# Fitting an antibody to a helical face of TatB

A lysine stands at the end of a helix on the target, and the starting antibody meets its positive charge with acidic side chains. The target is preprotein translocase subunit TatB from a Clostridiaceae bacterium, and the binder is an antibody Fv.

Target sequence: MKQLNACGLSCPEPVLMVRNAVASGAETIEVKVDDPTPRENIIRFAENKGFKVSETQEDGVFVLMLTR

Starting design: VH: QVQLQQPGAELVQPGTSVRLSCKASGYTFTTYDIHWVKQRPGQGLEWIGEISPLFDITNYNEKFKTKATLTVDKSSSTAYMQLSSLTSEDSAVYYCTRDSEDTLAFAYWGQGTLVTVSA VL: DIQMTQSPASLSASVGETVTITCRASGNIDGFLAWYQQKQGKSPQLLVYNTKPYSDGVPSRFSGSESGTQYSLKINSLQPEDFGSYYCQHPGVGPYTFGSGTKLELK

HC and LC mark the binder's heavy and light chains, each numbered sequentially; residues without either label belong to the target. That lysine is Lys49, paired with HC Asp33 and HC Glu50. All structures and binding outcomes here are computed estimates, and none has been measured. Each candidate is made from, and compared with, the working design, the best one so far.

## The rim of the site

Problem: A candidate has tyrosine in place of HC Thr103, which grazes Leu16 and Arg19, and tryptophan in place of LC Gly94, which grazes Arg44. Is it a predicted upgrade or downgrade for binding?

Solution: A large downgrade. No reliable complex emerges. Either ring may be too bulky for its position, so the working design stays.

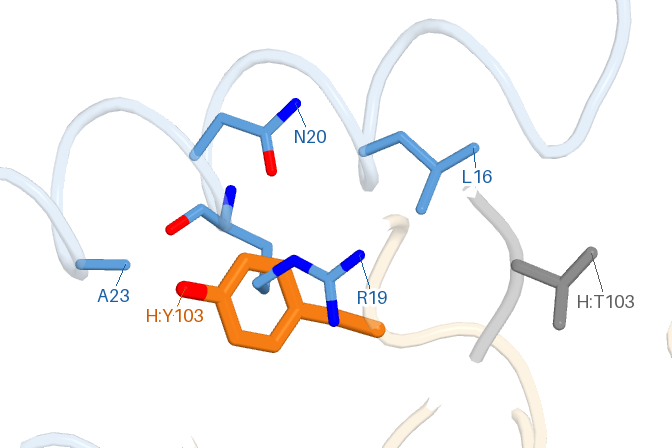
Tyrosine in place of HC Thr103 near Leu16 and Arg19, overlaid on the earlier pose, with the old side chain gray, the new orange and target residues blue. Throughout, dashed lines are the polar contacts of just the one model drawn; the text counts only contacts that most of the models share.

Problem: Glycine stands in place of HC Phe55, phenylalanine in place of HC Ile57, and leucine in place of LC Asp30. The old residues touch, respectively, Val22 and Arg68; Lys49; and Cys11 and Thr37. Does the modelled complex tighten or loosen?

Solution: Neither; it fares about the same and is not kept. HC Gly55 has no stable contact, HC Phe57 rests against Lys49 and Gly50, and LC Leu30 meets Glu40, Asn41 and Arg44. New LC hydrogen bonds may offset lost HC ones.

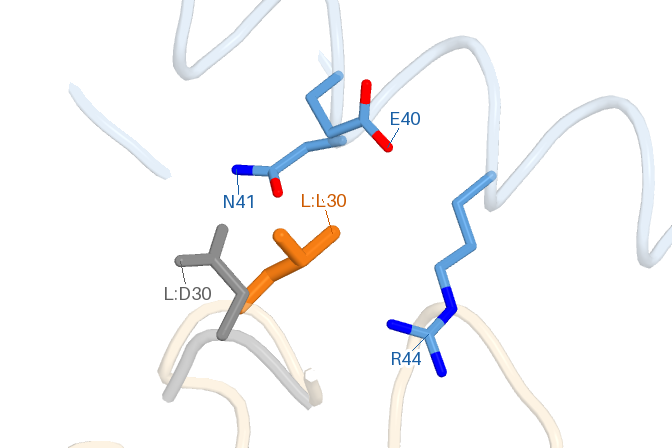
Leucine in place of LC Asp30, with Glu40, Asn41 and Arg44.

Problem: Consider lysine in place of HC Thr31, which skims Ala23; glutamate in place of HC Asp33, the partner of Lys49; and glycine in place of LC Asp30, beside Cys11 and Thr37. Is this bad news for predicted binding?

Solution: Yes, very bad, and the model cannot place the binder with confidence. Glutamate keeps the charge but might overreach Lys49, though no swap is tested alone.

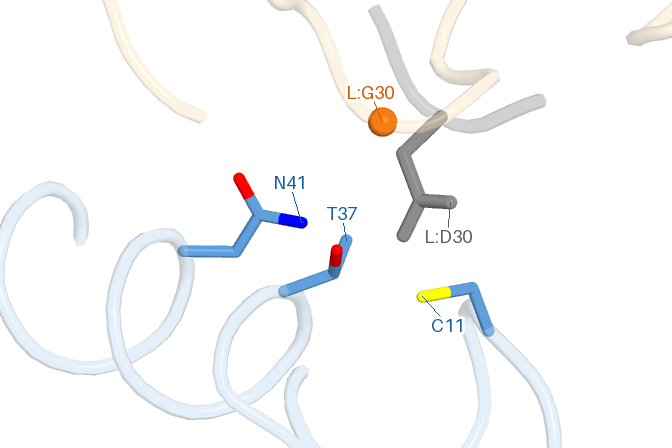
Glycine in place of LC Asp30, with Cys11, Thr37 and Asn41.

Problem: With methionine in place of HC Phe55, against Val22 and Arg68, and arginine in place of LC Gly94, near Arg44, is predicted binding worse?

Solution: Yes, far worse, with no dependable pose. The new arginine could repel Arg44 or crowd its own loop, although methionine may share the blame.

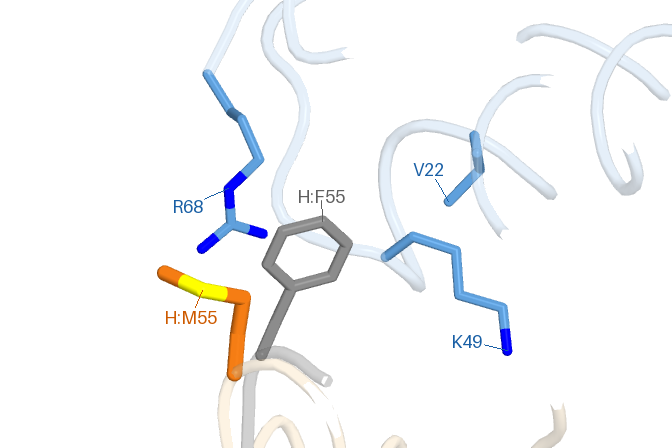
Methionine in place of HC Phe55, with Val22, Lys49 and Arg68.

## The hydrophobic patches

Problem: Lysine goes in place of HC Leu54, which brushes Val22, Ala23 and Gly25. Methionine goes in place of HC Leu104, which covers Val15, Leu16 and Arg19, and arginine in place of LC Tyr49, which leans on Pro12. Does the predicted interaction weaken?

Solution: Yes, greatly, and the binder's position becomes uncertain. Adding charges beside nonpolar surface is a plausible cause.

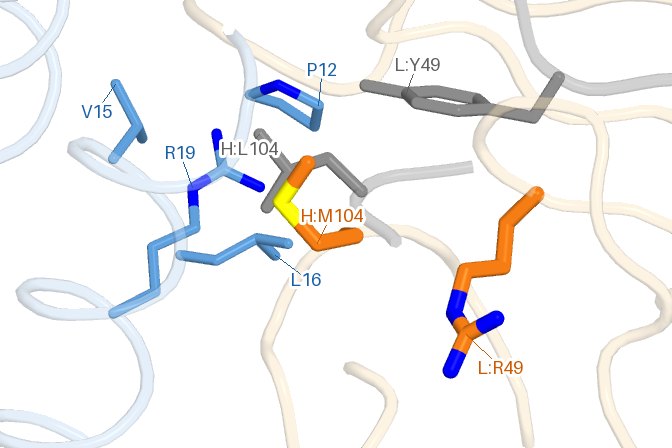
Methionine in place of HC Leu104 and arginine in place of LC Tyr49, with Pro12, Val15, Leu16 and Arg19.

Problem: Asparagine stands in place of LC Asp30, beside Cys11 and Thr37, and leucine in place of LC Val93, which touches Val15, Asn41, Arg44 and Phe45 and bonds to Asn48 through its backbone. Is this a predicted upgrade or downgrade?

Solution: A large upgrade, and both swaps enter the working design. LC Asn30 touches Thr37 and hydrogen-bonds to Asn41. LC Leu93 loses the backbone bond but keeps the other neighbours, perhaps filling the space between them more fully. The credit cannot be divided. Elsewhere, HC Phe55 moves from Arg68 to Gly25.

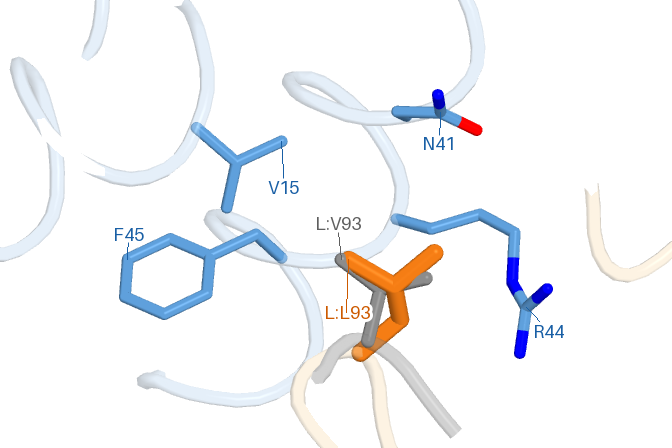
Leucine in place of LC Val93, with Val15, Asn41, Arg44 and Phe45.

Problem: Does leucine in place of HC Phe55, now resting against Gly25, tighten or loosen the modelled complex?

Solution: It tightens the complex and is carried forward. HC Leu55 nestles against Val22, Lys49 and Arg68, and its backbone hydrogen-bonds to Arg68. HC Glu50 also gains a bond to Asn48. The smaller, branched side chain probably fits a corner that suits the flat ring less well.

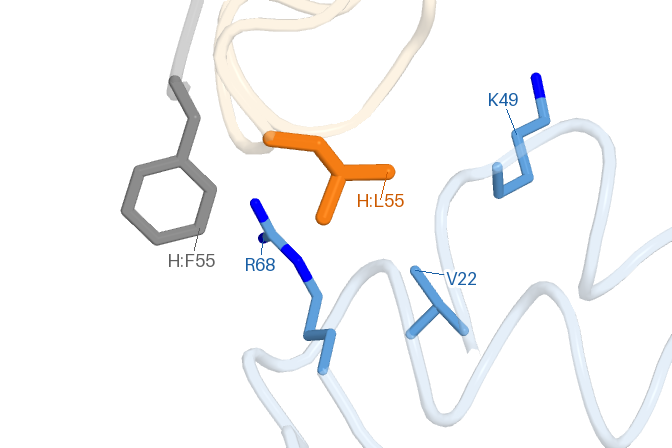
Leucine in place of HC Phe55, with Val22, Lys49 and Arg68.

Problem: Take leucine in place of HC Thr103, which skims Leu16, and asparagine in place of LC Leu93, among Val15, Asn41, Arg44 and Phe45. Is that bad news for predicted binding?

Solution: Yes, very bad; no trustworthy pose results. A polar amide likely makes a poor cover for Val15 and Phe45, though the HC swap may also matter.

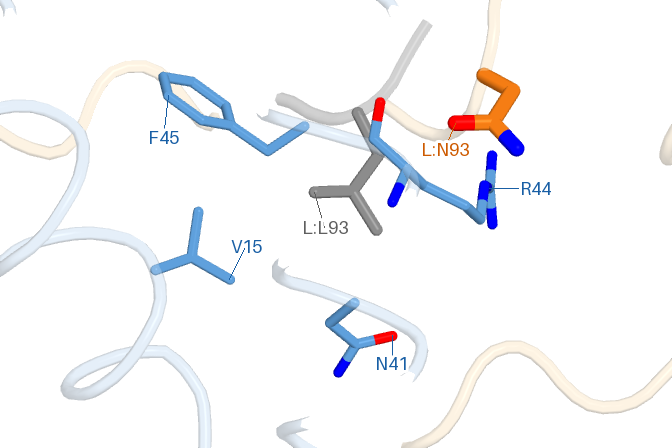
Asparagine in place of LC Leu93, with Val15, Asn41, Arg44 and Phe45.

Problem: With only glutamate in place of LC Leu93, in that same patch beside Arg44, is the candidate predicted to bind worse?

Solution: Yes, far worse. LC Glu93 forms a salt bridge with Arg44, but the nonpolar contacts go, the binder shifts, and HC Leu55 loses its hold on Val22 and Lys49 and its bond to Arg68. The charge pair apparently cannot repay the lost packing.

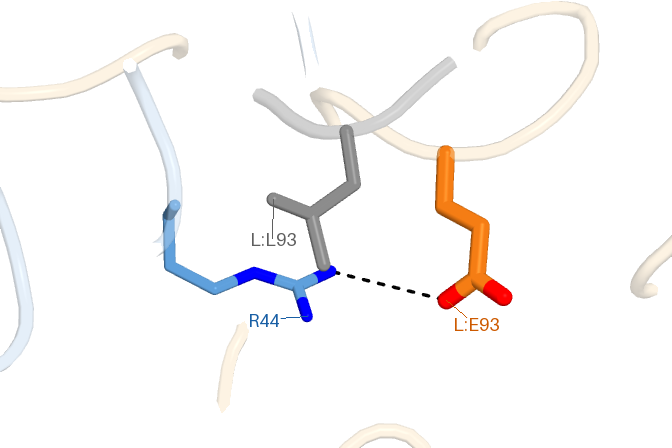
Glutamate in place of LC Leu93, with Arg44.

## The loops facing Arg19 and Asn48

Problem: Leucine goes in place of HC Ile57, against Lys49; glutamate in place of HC Asp99, salt-bridged to Arg19; and phenylalanine in place of LC Leu33, which has no lasting target contact. Does the predicted interaction weaken?

Solution: No, it tightens, and all three swaps join the working design. HC Leu57 still touches Lys49, while neither HC Glu99 nor LC Phe33 steadily engages the target. Arg19 loses the salt bridge and a bond to the HC Ser100 backbone. The contacts do not explain the gain.

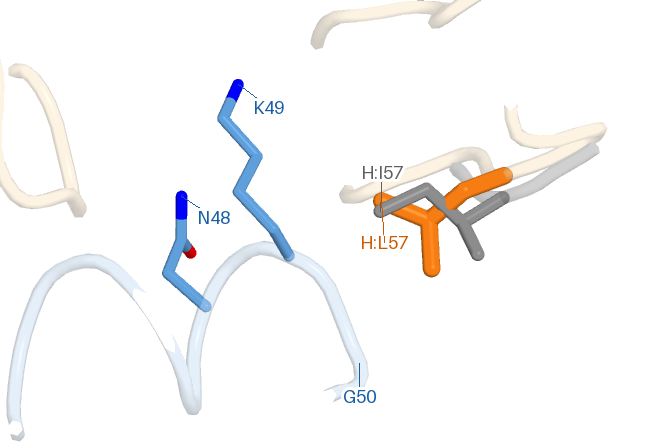
Leucine in place of HC Ile57, with Asn48, Lys49 and Gly50.

Problem: Is histidine in place of HC Leu104, over Val15, Leu16 and Arg19, with glutamine in place of LC Gly92, just reaching Phe45, a predicted upgrade or downgrade?

Solution: A large downgrade, leaving the pose unresolved. Both swaps bring polar groups toward nonpolar surface, and glutamine may also lack room.

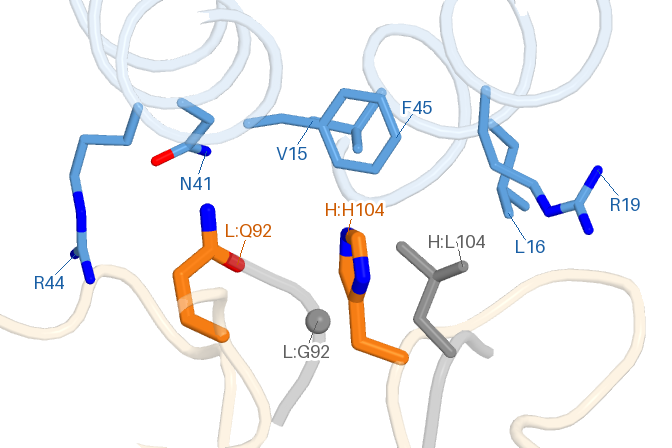
Histidine in place of HC Leu104 and glutamine in place of LC Gly92, with Val15, Leu16, Arg19 and Phe45.

Problem: Tryptophan stands in place of HC Asn59 and histidine in place of LC Tyr96, both hydrogen-bond partners of Asn48. Histidine also stands in place of LC Asn30, which touches Thr37 and bonds to Asn41. Does the modelled complex tighten or loosen?

Solution: It loosens greatly. HC Trp59 turns to Lys49, LC His96 makes no steady contact, and LC His30 keeps its neighbours without the bond. HC Glu50 releases Asn48 too. Losing the network around Asn48 is a likely cost.

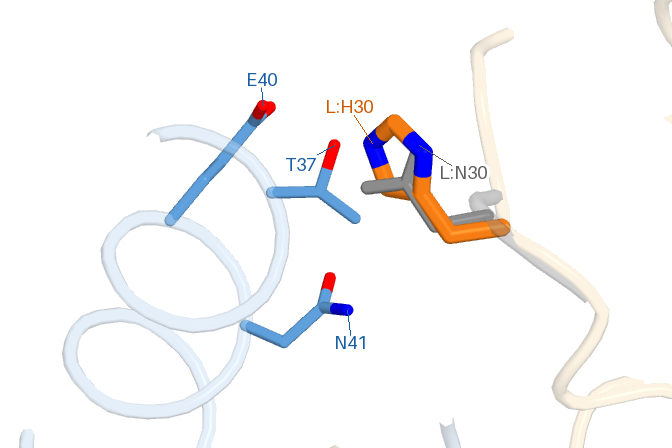
Histidine in place of LC Asn30, with Thr37, Glu40 and Asn41.

Problem: Consider serine in place of HC Asp102, which grazes Pro12 and Leu16; valine in place of LC Leu93, in the Val15 and Phe45 patch; and proline in place of LC Gly94, whose backbone now bonds to Arg44. Is this bad news for predicted binding?

Solution: Yes, very bad, and no convincing complex forms. The starting design holds a pose with valine here, so suspicion falls more on rigid proline distorting the loop, or on the serine.

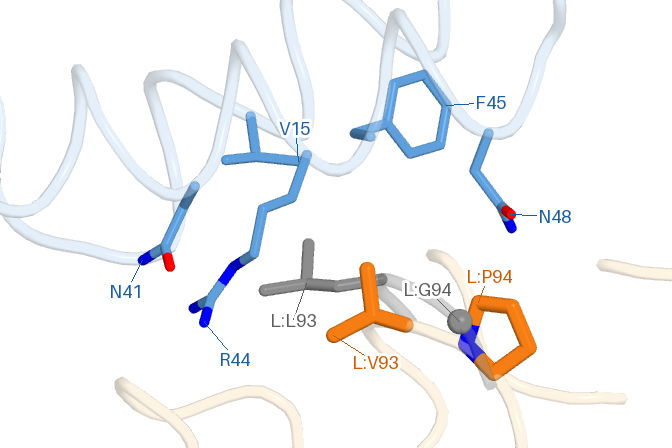
Valine in place of LC Leu93 and proline in place of LC Gly94, with Val15, Arg44, Phe45 and Asn48.

## The corner by Val22 and Arg68

Problem: Leucine goes in place of HC Tyr32, against Arg19; valine in place of HC Leu55, against Val22, Lys49 and Arg68; and lysine in place of LC Asn30, beside Thr37 and bonded to Asn41. Is predicted binding worse?

Solution: Yes, it is worse. HC Leu32 still meets Arg19, but HC Val55 only brushes Val22 and Gly25, and LC Lys30 only skims Cys11. Valine may be too short, and the lost Asn41 bond may add to the cost.

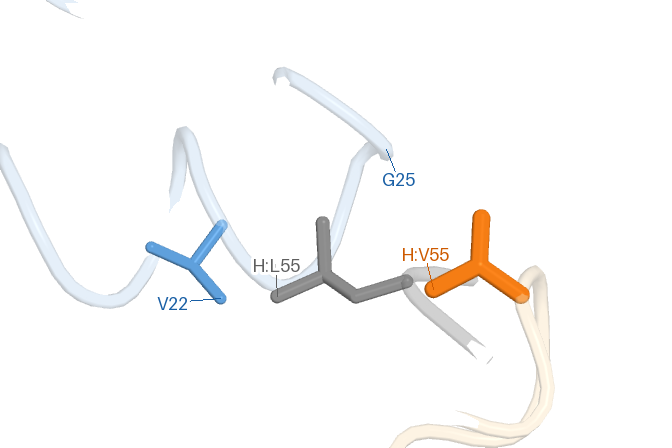
Valine in place of HC Leu55, with Val22 and Gly25.

Problem: Does phenylalanine alone in place of HC Leu55, seated against Val22, Lys49 and Arg68, weaken the predicted interaction?

Solution: Yes, it weakens it. The ring returns to Gly25, giving up those contacts and the backbone bond to Arg68. This mirrors the earlier single swap and suggests that shape matters more than bulk here.

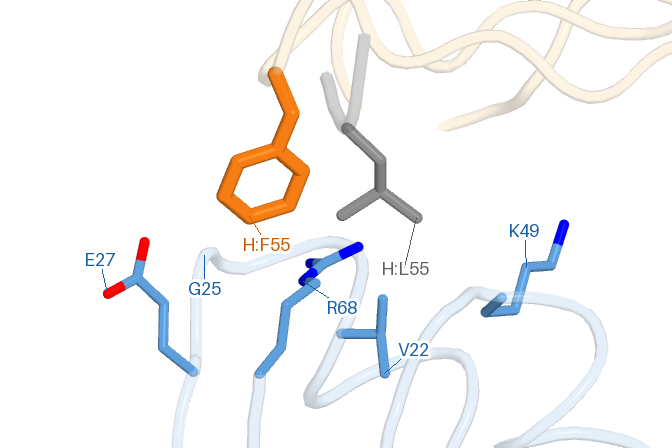
Phenylalanine in place of HC Leu55, with Val22, Gly25, Lys49 and Arg68.

## The whole interface

The best design overall carries HC Leu55, Leu57 and Glu99 with LC Asn30, Phe33 and Leu93. It is predicted to bind far better than the start, with a confidently modelled interface.

Final design: VH: QVQLQQPGAELVQPGTSVRLSCKASGYTFTTYDIHWVKQRPGQGLEWIGEISPLLDLTNYNEKFKTKATLTVDKSSSTAYMQLSSLTSEDSAVYYCTRESEDTLAFAYWGQGTLVTVSA VL: DIQMTQSPASLSASVGETVTITCRASGNINGFFAWYQQKQGKSPQLLVYNTKPYSDGVPSRFSGSESGTQYSLKINSLQPEDFGSYYCQHPGLGPYTFGSGTKLELK

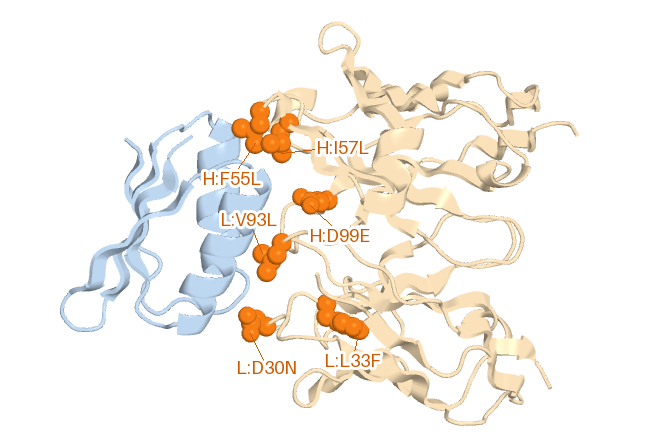
The final complex, with the target pale blue, the binder pale orange and side chains that differ from the start as orange spheres.

The predictions favor leucine at LC 93 over Val15 and Phe45, and at HC 55 between Val22, Lys49 and Arg68; single swaps support both. They also favor keeping HC Leu104 over Val15 and Leu16, though it is only ever changed alongside other residues.

Around this packing, the favored design offers Lys49 the acids HC Asp33 and Glu50. It gives Asn48 hydrogen bonds from HC Glu50, HC Asn59 and LC Tyr96, and pairs Asn41 with the neutral amide of LC Asn30. A salt bridge from HC 99 to Arg19 appears dispensable.

The predictions argue against charge at LC 93, even with Arg44 nearby, and against phenylalanine at HC 55. On weaker evidence from combined swaps, they discourage polar groups over the nonpolar patches, added bulk at HC 103, and replacing the glycines at LC 92 and 94.